Minibinder variants against a FeoA-like domain

The starting design is a helical, 94-residue minibinder that lays its second and third helices against the target, a ferrous iron transporter FeoA-like domain-containing protein from a Candidatus Aminicenantes bacterium. All structures and effects on binding described here are computed, not measured.

Target: MVTIDLVDAPANTELEVLEINAGKTAKKRLISMGIHTGDKLIKYEGASWGPVLVKNITLNSTKIAIGRGLALRIWVGYAAKENS

Starting design: SYEEVRKQIKEIEKEIAKEFLEKAKKKGLKDLDKLLKEVVNEVFDRLDNSDDPNMMLILIAIDEFFFFMFYAIELAQKKGDKELLAELILKKVQ

The predicted pose of the binder on its target:
Amino acid sequence: MVTIDLVDAPANTELEVLEINAGKTAKKRLISMGIHTGDKLIKYEGASWGPVLVKNITLNSTKIAIGRGLALRIWVGYAAKENS
Amino acid sequence: SYEEVRKQIKEIEKEIAKEFLEKAKKKGLKDLDKLLKEVVNEVFDRLDNSDDPNMMLILIAIDEFFFFMFYAIELAQKKGDKELLAELILKKVQ
């Protein structure tokens, strides 16, 4: 499993929220937007400077726009091809 | 009040701009996105545990300011013009 912040995570890939590395205000904001530890997300392609656009697969949400500062605080994991 | 929050946001934006631009003087254009990510994390660490009832609104506004800063870096990188970066950011916080 590869782990990375949500900003640098690959688009069109199923991501699992592993940790929200943030204080109480940023966590409250993310929870109010529908982002929780353990949720599965898929990230849409977007501008390299713009909002991070995701769908919460676990909740079957509509599109969620997350500011890049908040998204840097979200640690995610995804499956990568492995050589075994 | 709303006007007091707007002033607070402006002052925070000016502080962020000053900190980023001063650190950026010793960085190449290719390193500026990493530098800004570090500044973003430092700012969130500083602000996020406040008991200020307006802090949610402040964080949302500051995160929007970060969109502008990432855009300015990308534009400066595409044009190969580091001085453009300073011009854009300083005008924004004026």
């Amino acid at each position: 499993m590869v782990t990375i912040d949500l900003v640098d995570a690959p688009a069109n890939t199923e991501l699992e929220v592993l940790e929200i590395n943030a204080g109480k205000t940023a966590k409250k904001r993310l929870i109010s937007m529908g982002i929780h530890t353990g949720d599965k997300l898929i990230k849409y392609e977007g501008a390299s400077w713009g909002p991070v656009l995701v769908k919460n697969i676990t909740l079957n949400s509509t599109k969620i726009a997350i500011g890049r500062g908040l998204a840097l605080r979200i640690w995610v994991g995804y499956a990568a091809k492995e050589n075994s | 009040s709303y006007e007091e929050v707007r002033k607070q946001i402006k002052e925070i934006e000016k502080e962020i701009a000053k900190e980023f631009l001063e650190k950026a003087k010793k960085k190449g254009l290719k390193d500026l996105d990493k530098l800004l990510k570090e500044v973003v994390n430092e700012v969130f660490d500083r602000l996020d545990n406040s008991d200020d009832p307006n802090m949610m609104l402040i964080l949302i506004a500051i995160d929007e300011f970060f969109f502008f800063m990432f855009y300015a870096i990308e534009l400066a990188q595409k044009k190969g013009d580091k001085e453009l970066l300073a011009e854009l950011i300083l005008k924004k916080v004026q």

Binder helix 2 runs from target D8 past L72 and R73 to the start of the target helix containing T25. Binder helix 3 covers target T25 to R29, G67 to L70, and the loop around W49. Each variant mutates the parent sequence, meaning the best design up to that point.

Variant 1. N41H+F44Y changes helix 2, where N41 hydrogen-bonds to target R73 and F44 packs against target G69 and L70. The pair is computed to be favorable and enters the parent sequence. H41 keeps the hydrogen bond and adds packing on target L72. Y44 extends to target A26 and R73 and hydrogen-bonds to the L70 backbone, while binder D63 loses its bond to the target G69 backbone. Rings that both pack and hydrogen-bond probably suit this partly polar surface, though either mutation could be responsible.

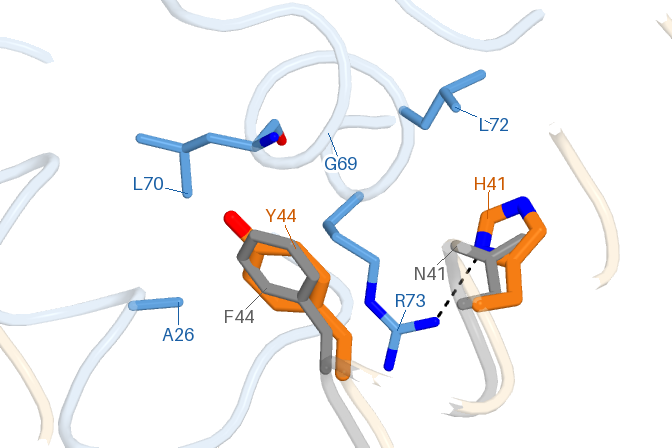
N41H+F44Y near target A26, G69, L70, L72 and R73, with old side chains gray, new ones orange and target residues blue. Only one of the repeated predictions is pictured each time, with dashes for its possible hydrogen bonds; the text counts only contacts that most of the models share.

Variant 2. K37S+D45E alters charged residues in helix 2: K37 forms a salt bridge with target D8 and lies against L72, and D45 pairs with target R73. Computed binding goes down sharply, and the model cannot place the binder reliably. Serine lacks lysine's charge and reach, a plausible cause, although the longer glutamate may also fit poorly.

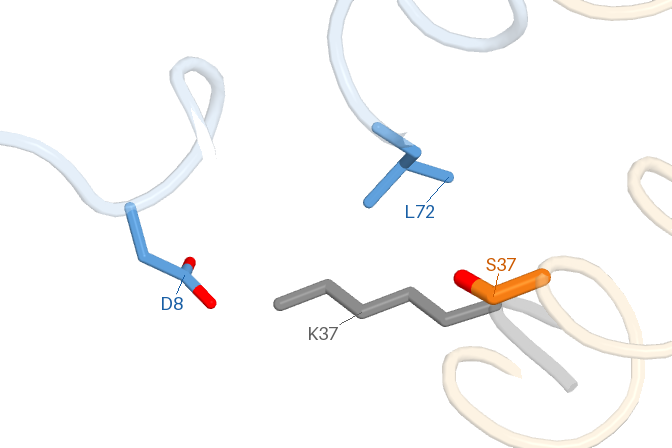
K37S beside target D8 and L72.

Variant 3. H41E+F70K replaces H41, which touches target L72 and R73, and F70 of helix 3, which rests on target W49 and R68. The variant is predicted to bind far more weakly, with no dependable pose. Lysine may be unwelcome beside the positive target R68, and both mutations remove a packing ring.

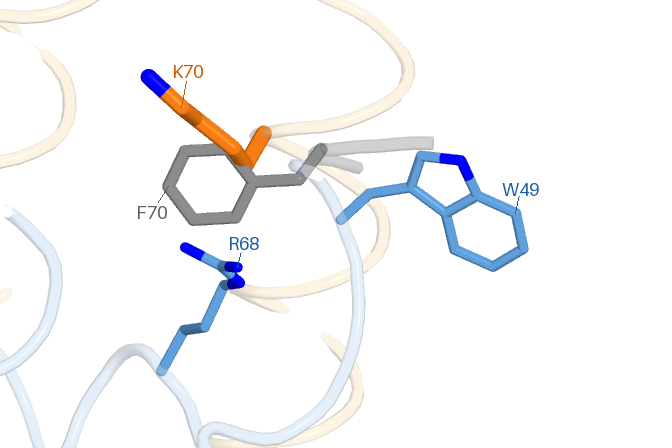
F70K beside target W49 and R68.

Variant 4. L59F+I60F puts aromatic rings into helix 3, where L59 contacts target T25 and I60 contacts target R29. The change is computed to be unfavorable. F59 still meets T25, but F60 only grazes R29, and binder D63 loses its packing on target G69 and its bond to the L70 backbone. The bulkier rings may shift this stretch of helix.

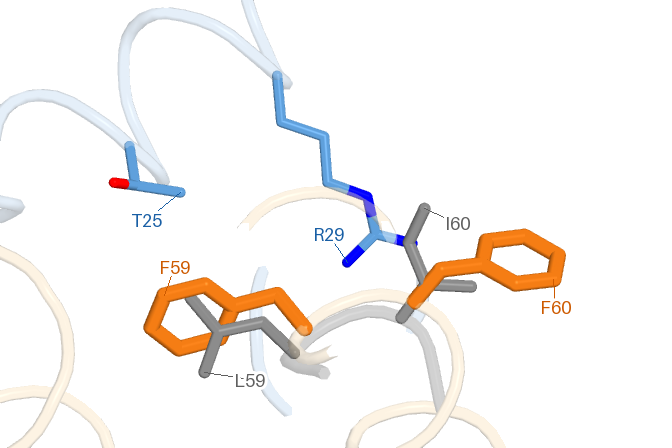
L59F+I60F beside target T25 and R29.

Variant 5. F70W enlarges the ring that sits against target W49 and R68. Computed binding goes up, and W70 is carried forward. Tryptophan retains those contacts and also reaches target L72, so the gain likely comes from covering more nonpolar surface.

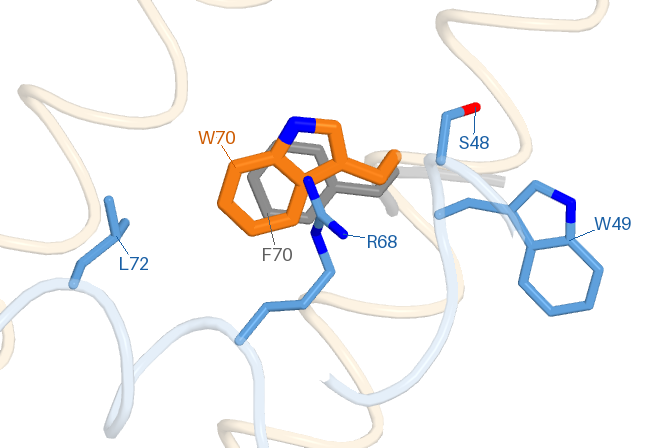
F70W among target S48, W49, R68 and L72.

Variant 6. K37H+F66E changes the lysine paired with target D8 and a helix 3 phenylalanine that only brushes target G69. This is predicted to be severely damaging, and no trustworthy complex emerges. Histidine is short and mostly neutral, a poor substitute in a salt bridge. E66 might also disturb the binder's own packing.

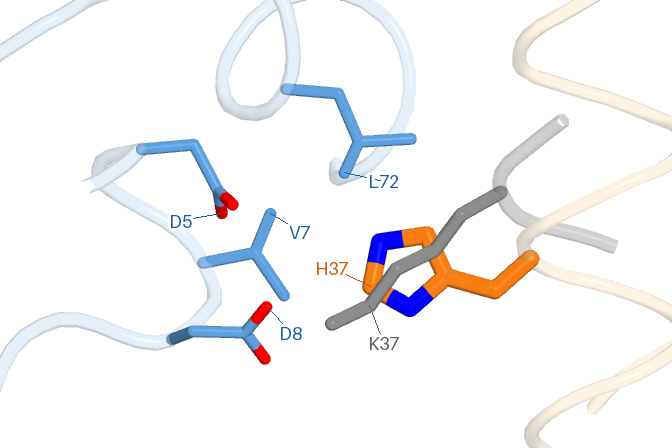
K37H near target D5, V7, D8 and L72.

Variant 7. D48N+W70Y alters D48, which hydrogen-bonds to the backbone of target G23, T25 and A26, and W70, which covers target W49, R68 and L72. Computed binding falls steeply, leaving the binder's position uncertain. Aspartate is well suited to capping the exposed amide groups at the start of a helix, and neutral asparagine probably does this less well. The smaller ring at 70 may add to the loss.

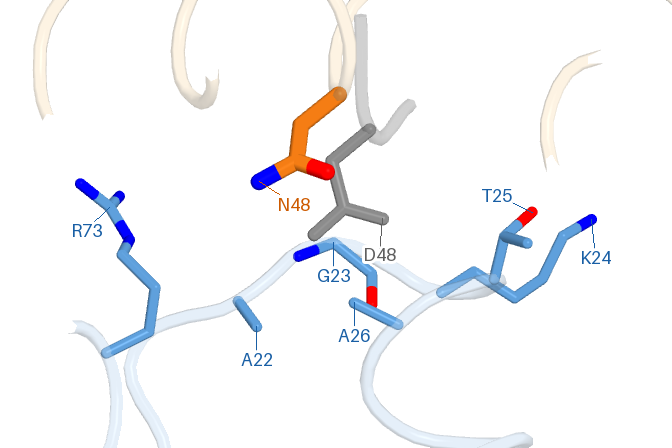
D48N beside target A22 to A26 and R73.

Variant 8. Y44V shrinks the residue that packs on target A26, G69, L70 and R73 and bonds to the L70 backbone. The variant is predicted to bind more weakly. Valine touches only G69 and R73 and has no hydroxyl to offer. Nearby contacts rearrange, with binder D63 regaining its bond to the target G69 backbone, but this apparently does not make up for the tyrosine.

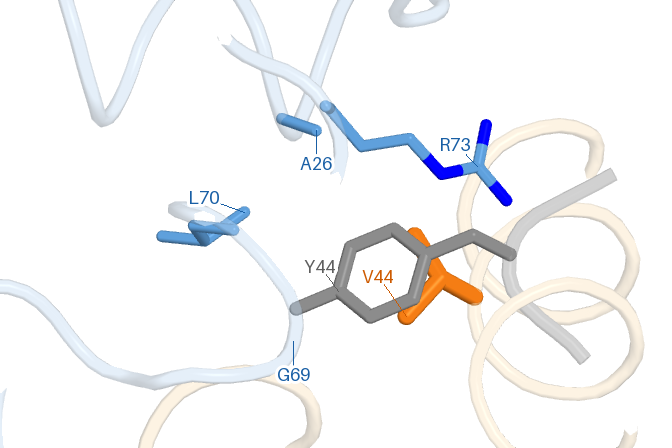
Y44V near target A26, G69, L70 and R73.

Variant 9. K37R+F67M changes K37, in contact with target D8 and L72, and F67, which lies on target G50, P51, G67 and R68. The pair is predicted to be strongly advantageous, and both mutations join the parent sequence. R37 forms salt bridges with target D5 as well as D8, while M67 keeps the phenylalanine's partners. Binder D48 gains packing on target T25, and W70 on target G69. Arginine's broad charged group is the most visible explanation, but flexible methionine may also let the helix settle closer.

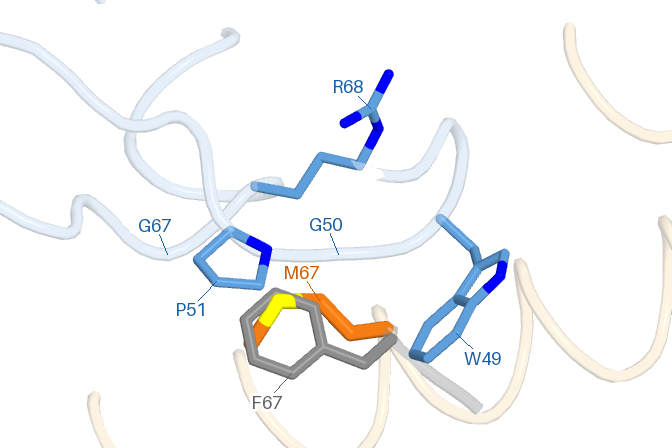
F67M near target W49, G50, P51, G67 and R68.

Variant 10. S50A affects a binder loop residue that only skims target K24 and T25. It is predicted to be tolerated, with essentially no change, and the parent keeps serine. Alanine faintly touches K24, so this peripheral position seems to contribute little.

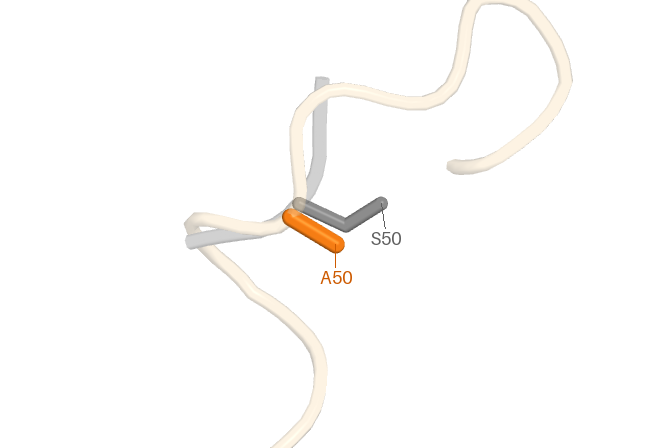
S50A, with no target residue close enough to be drawn.

Variant 11. M55Q+L59V changes helix 3 residues that both pack against target T25. Computed binding goes down. The replacements still touch T25, now joined by binder M56, but Y44 loses target A26 and its bond to the L70 backbone, and D48 loses its bond to the T25 backbone. A more polar or shorter side chain here may unsettle the neighboring hydrogen bonds.

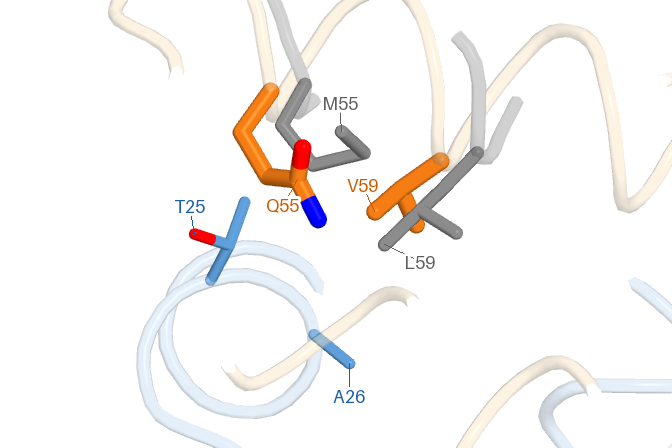
M55Q+L59V beside target T25 and A26.

Variant 12. M56Y+W70Y replaces M56, which lies along target K28 and R29, and W70, which spans target W49, R68, G69 and L72. The combination is computed to be unfavorable. Y56 trades K28 for T25, and Y70 reaches only W49 and R68. The reduced coverage at 70 fits the earlier advantage of tryptophan over phenylalanine, though Y56 may share the cost.

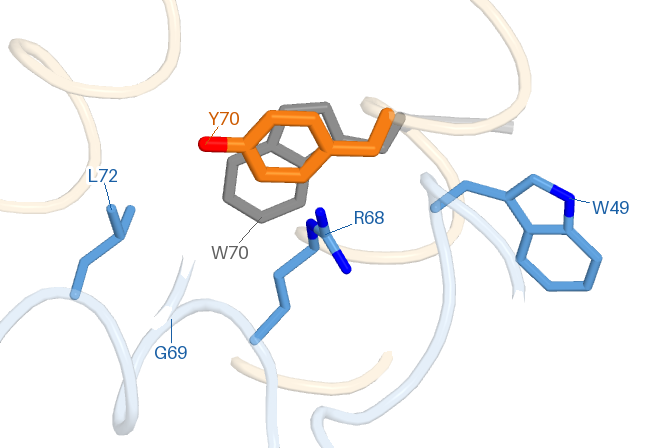
W70Y near target W49, R68, G69 and L72.

Variant 13. H41E+Y44H revisits H41, against target L72 and R73, and Y44, against target A26, G69, L70 and R73. The variant is predicted to bind much more weakly. E41 hardly meets R73 despite their opposite charges, and H44 makes only glancing contacts, without the backbone bond. New hydrogen bonds from binder D48 to target K24 and T25 do not appear to offset the lost packing.

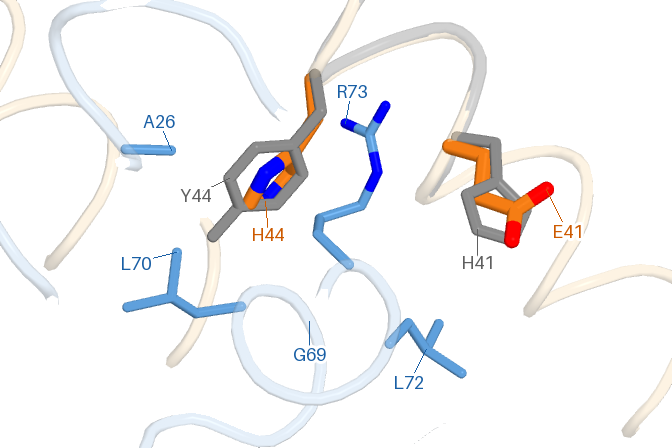
H41E+Y44H near target A26, G69, L70, L72 and R73.

Variant 14. R37Y+D45S removes the charges that pair with target D5 and D8 and with target R73, respectively. The result is computed to be highly unfavorable, and the model finds no convincing arrangement. Losing the salt bridges of helix 2 is the likely reason, although the shares of the two positions cannot be separated.

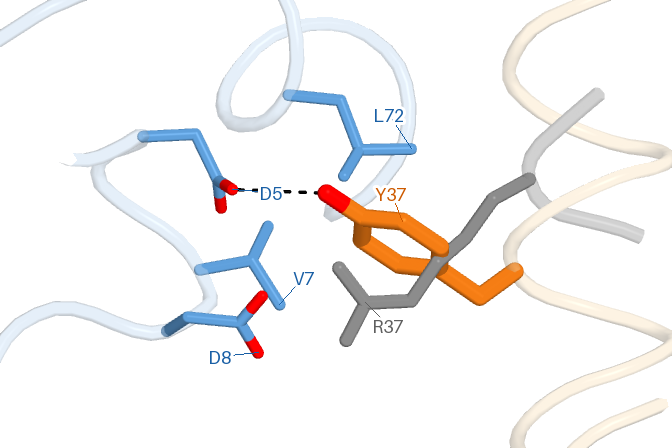
R37Y near target D5, V7, D8 and L72.

Variant 15. I60K places a positive charge on the residue that packs against target R29. Computed binding stays about level, and the parent retains isoleucine. Lysine also packs on R29, perhaps using its hydrocarbon stem while its charge points toward solvent.

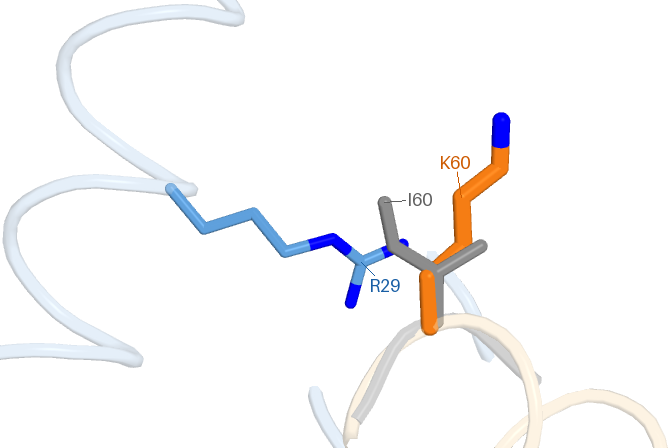
I60K beside target R29.

Variant 16. I60Y+W70H changes the isoleucine on target R29 and the tryptophan on target W49, R68, G69 and L72. This is predicted to be very damaging. Y60 still contacts R29, but H70 no longer reaches G69 or L72, and binder D48 loses packing on target T25. Binder D63 gains a salt bridge to target R29, and E74 packs on target W49. These seemingly fail to compensate for the smaller ring at 70, and bulk at 60 may also hurt.

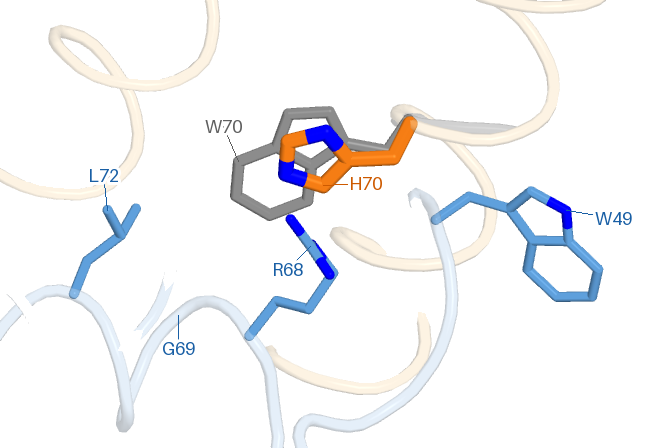
W70H near target W49, R68, G69 and L72.

The best design overall is variant 9, which carries K37R+N41H+F44Y+F67M+F70W. It has a confidently modelled interface and is predicted to bind far more tightly than the starting design.

Final design: SYEEVRKQIKEIEKEIAKEFLEKAKKKGLKDLDKLLREVVHEVYDRLDNSDDPNMMLILIAIDEFFMFMWYAIELAQKKGDKELLAELILKKVQ

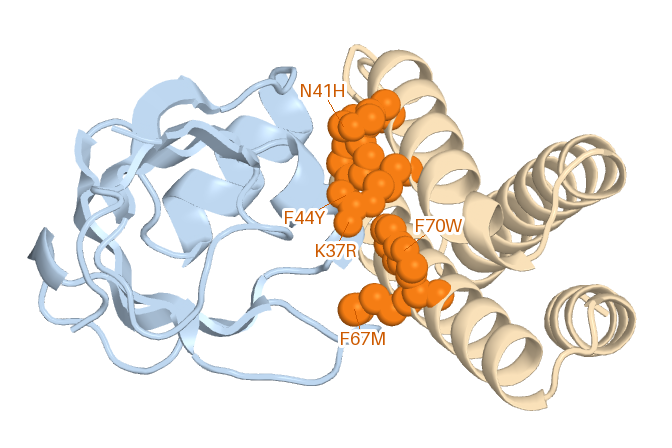
The final complex, with the target pale blue, the binder pale orange and side chains that differ from the start as orange spheres.

Against this target, the predictions favor large aromatics at binder positions 44 and 70, where single mutations give the clearest evidence. Tyrosine at 44 packs between target A26 and R73 and bonds to the L70 backbone, and tryptophan at 70 stretches from target W49 to L72. Mostly from paired mutations, they also favor a long positive side chain at 37, especially arginine, facing target D5 and D8; histidine at 41 and aspartate at 45 facing target R73; and aspartate at 48 capping the target helix at T25. Methionine at 67 suits the glycine and proline surface of the target, and nonpolar M55, M56 and L59 are worth keeping along target T25 to R29.

Binder position 50 accepts alanine and position 60 accepts lysine, without predicted gain. The changes to avoid, with the caveat that most are tested in pairs, are loss of charge at 37, 45 or 48, glutamate at 41, smaller side chains at 44 or 70, and aromatic rings at 56, 59 or 60.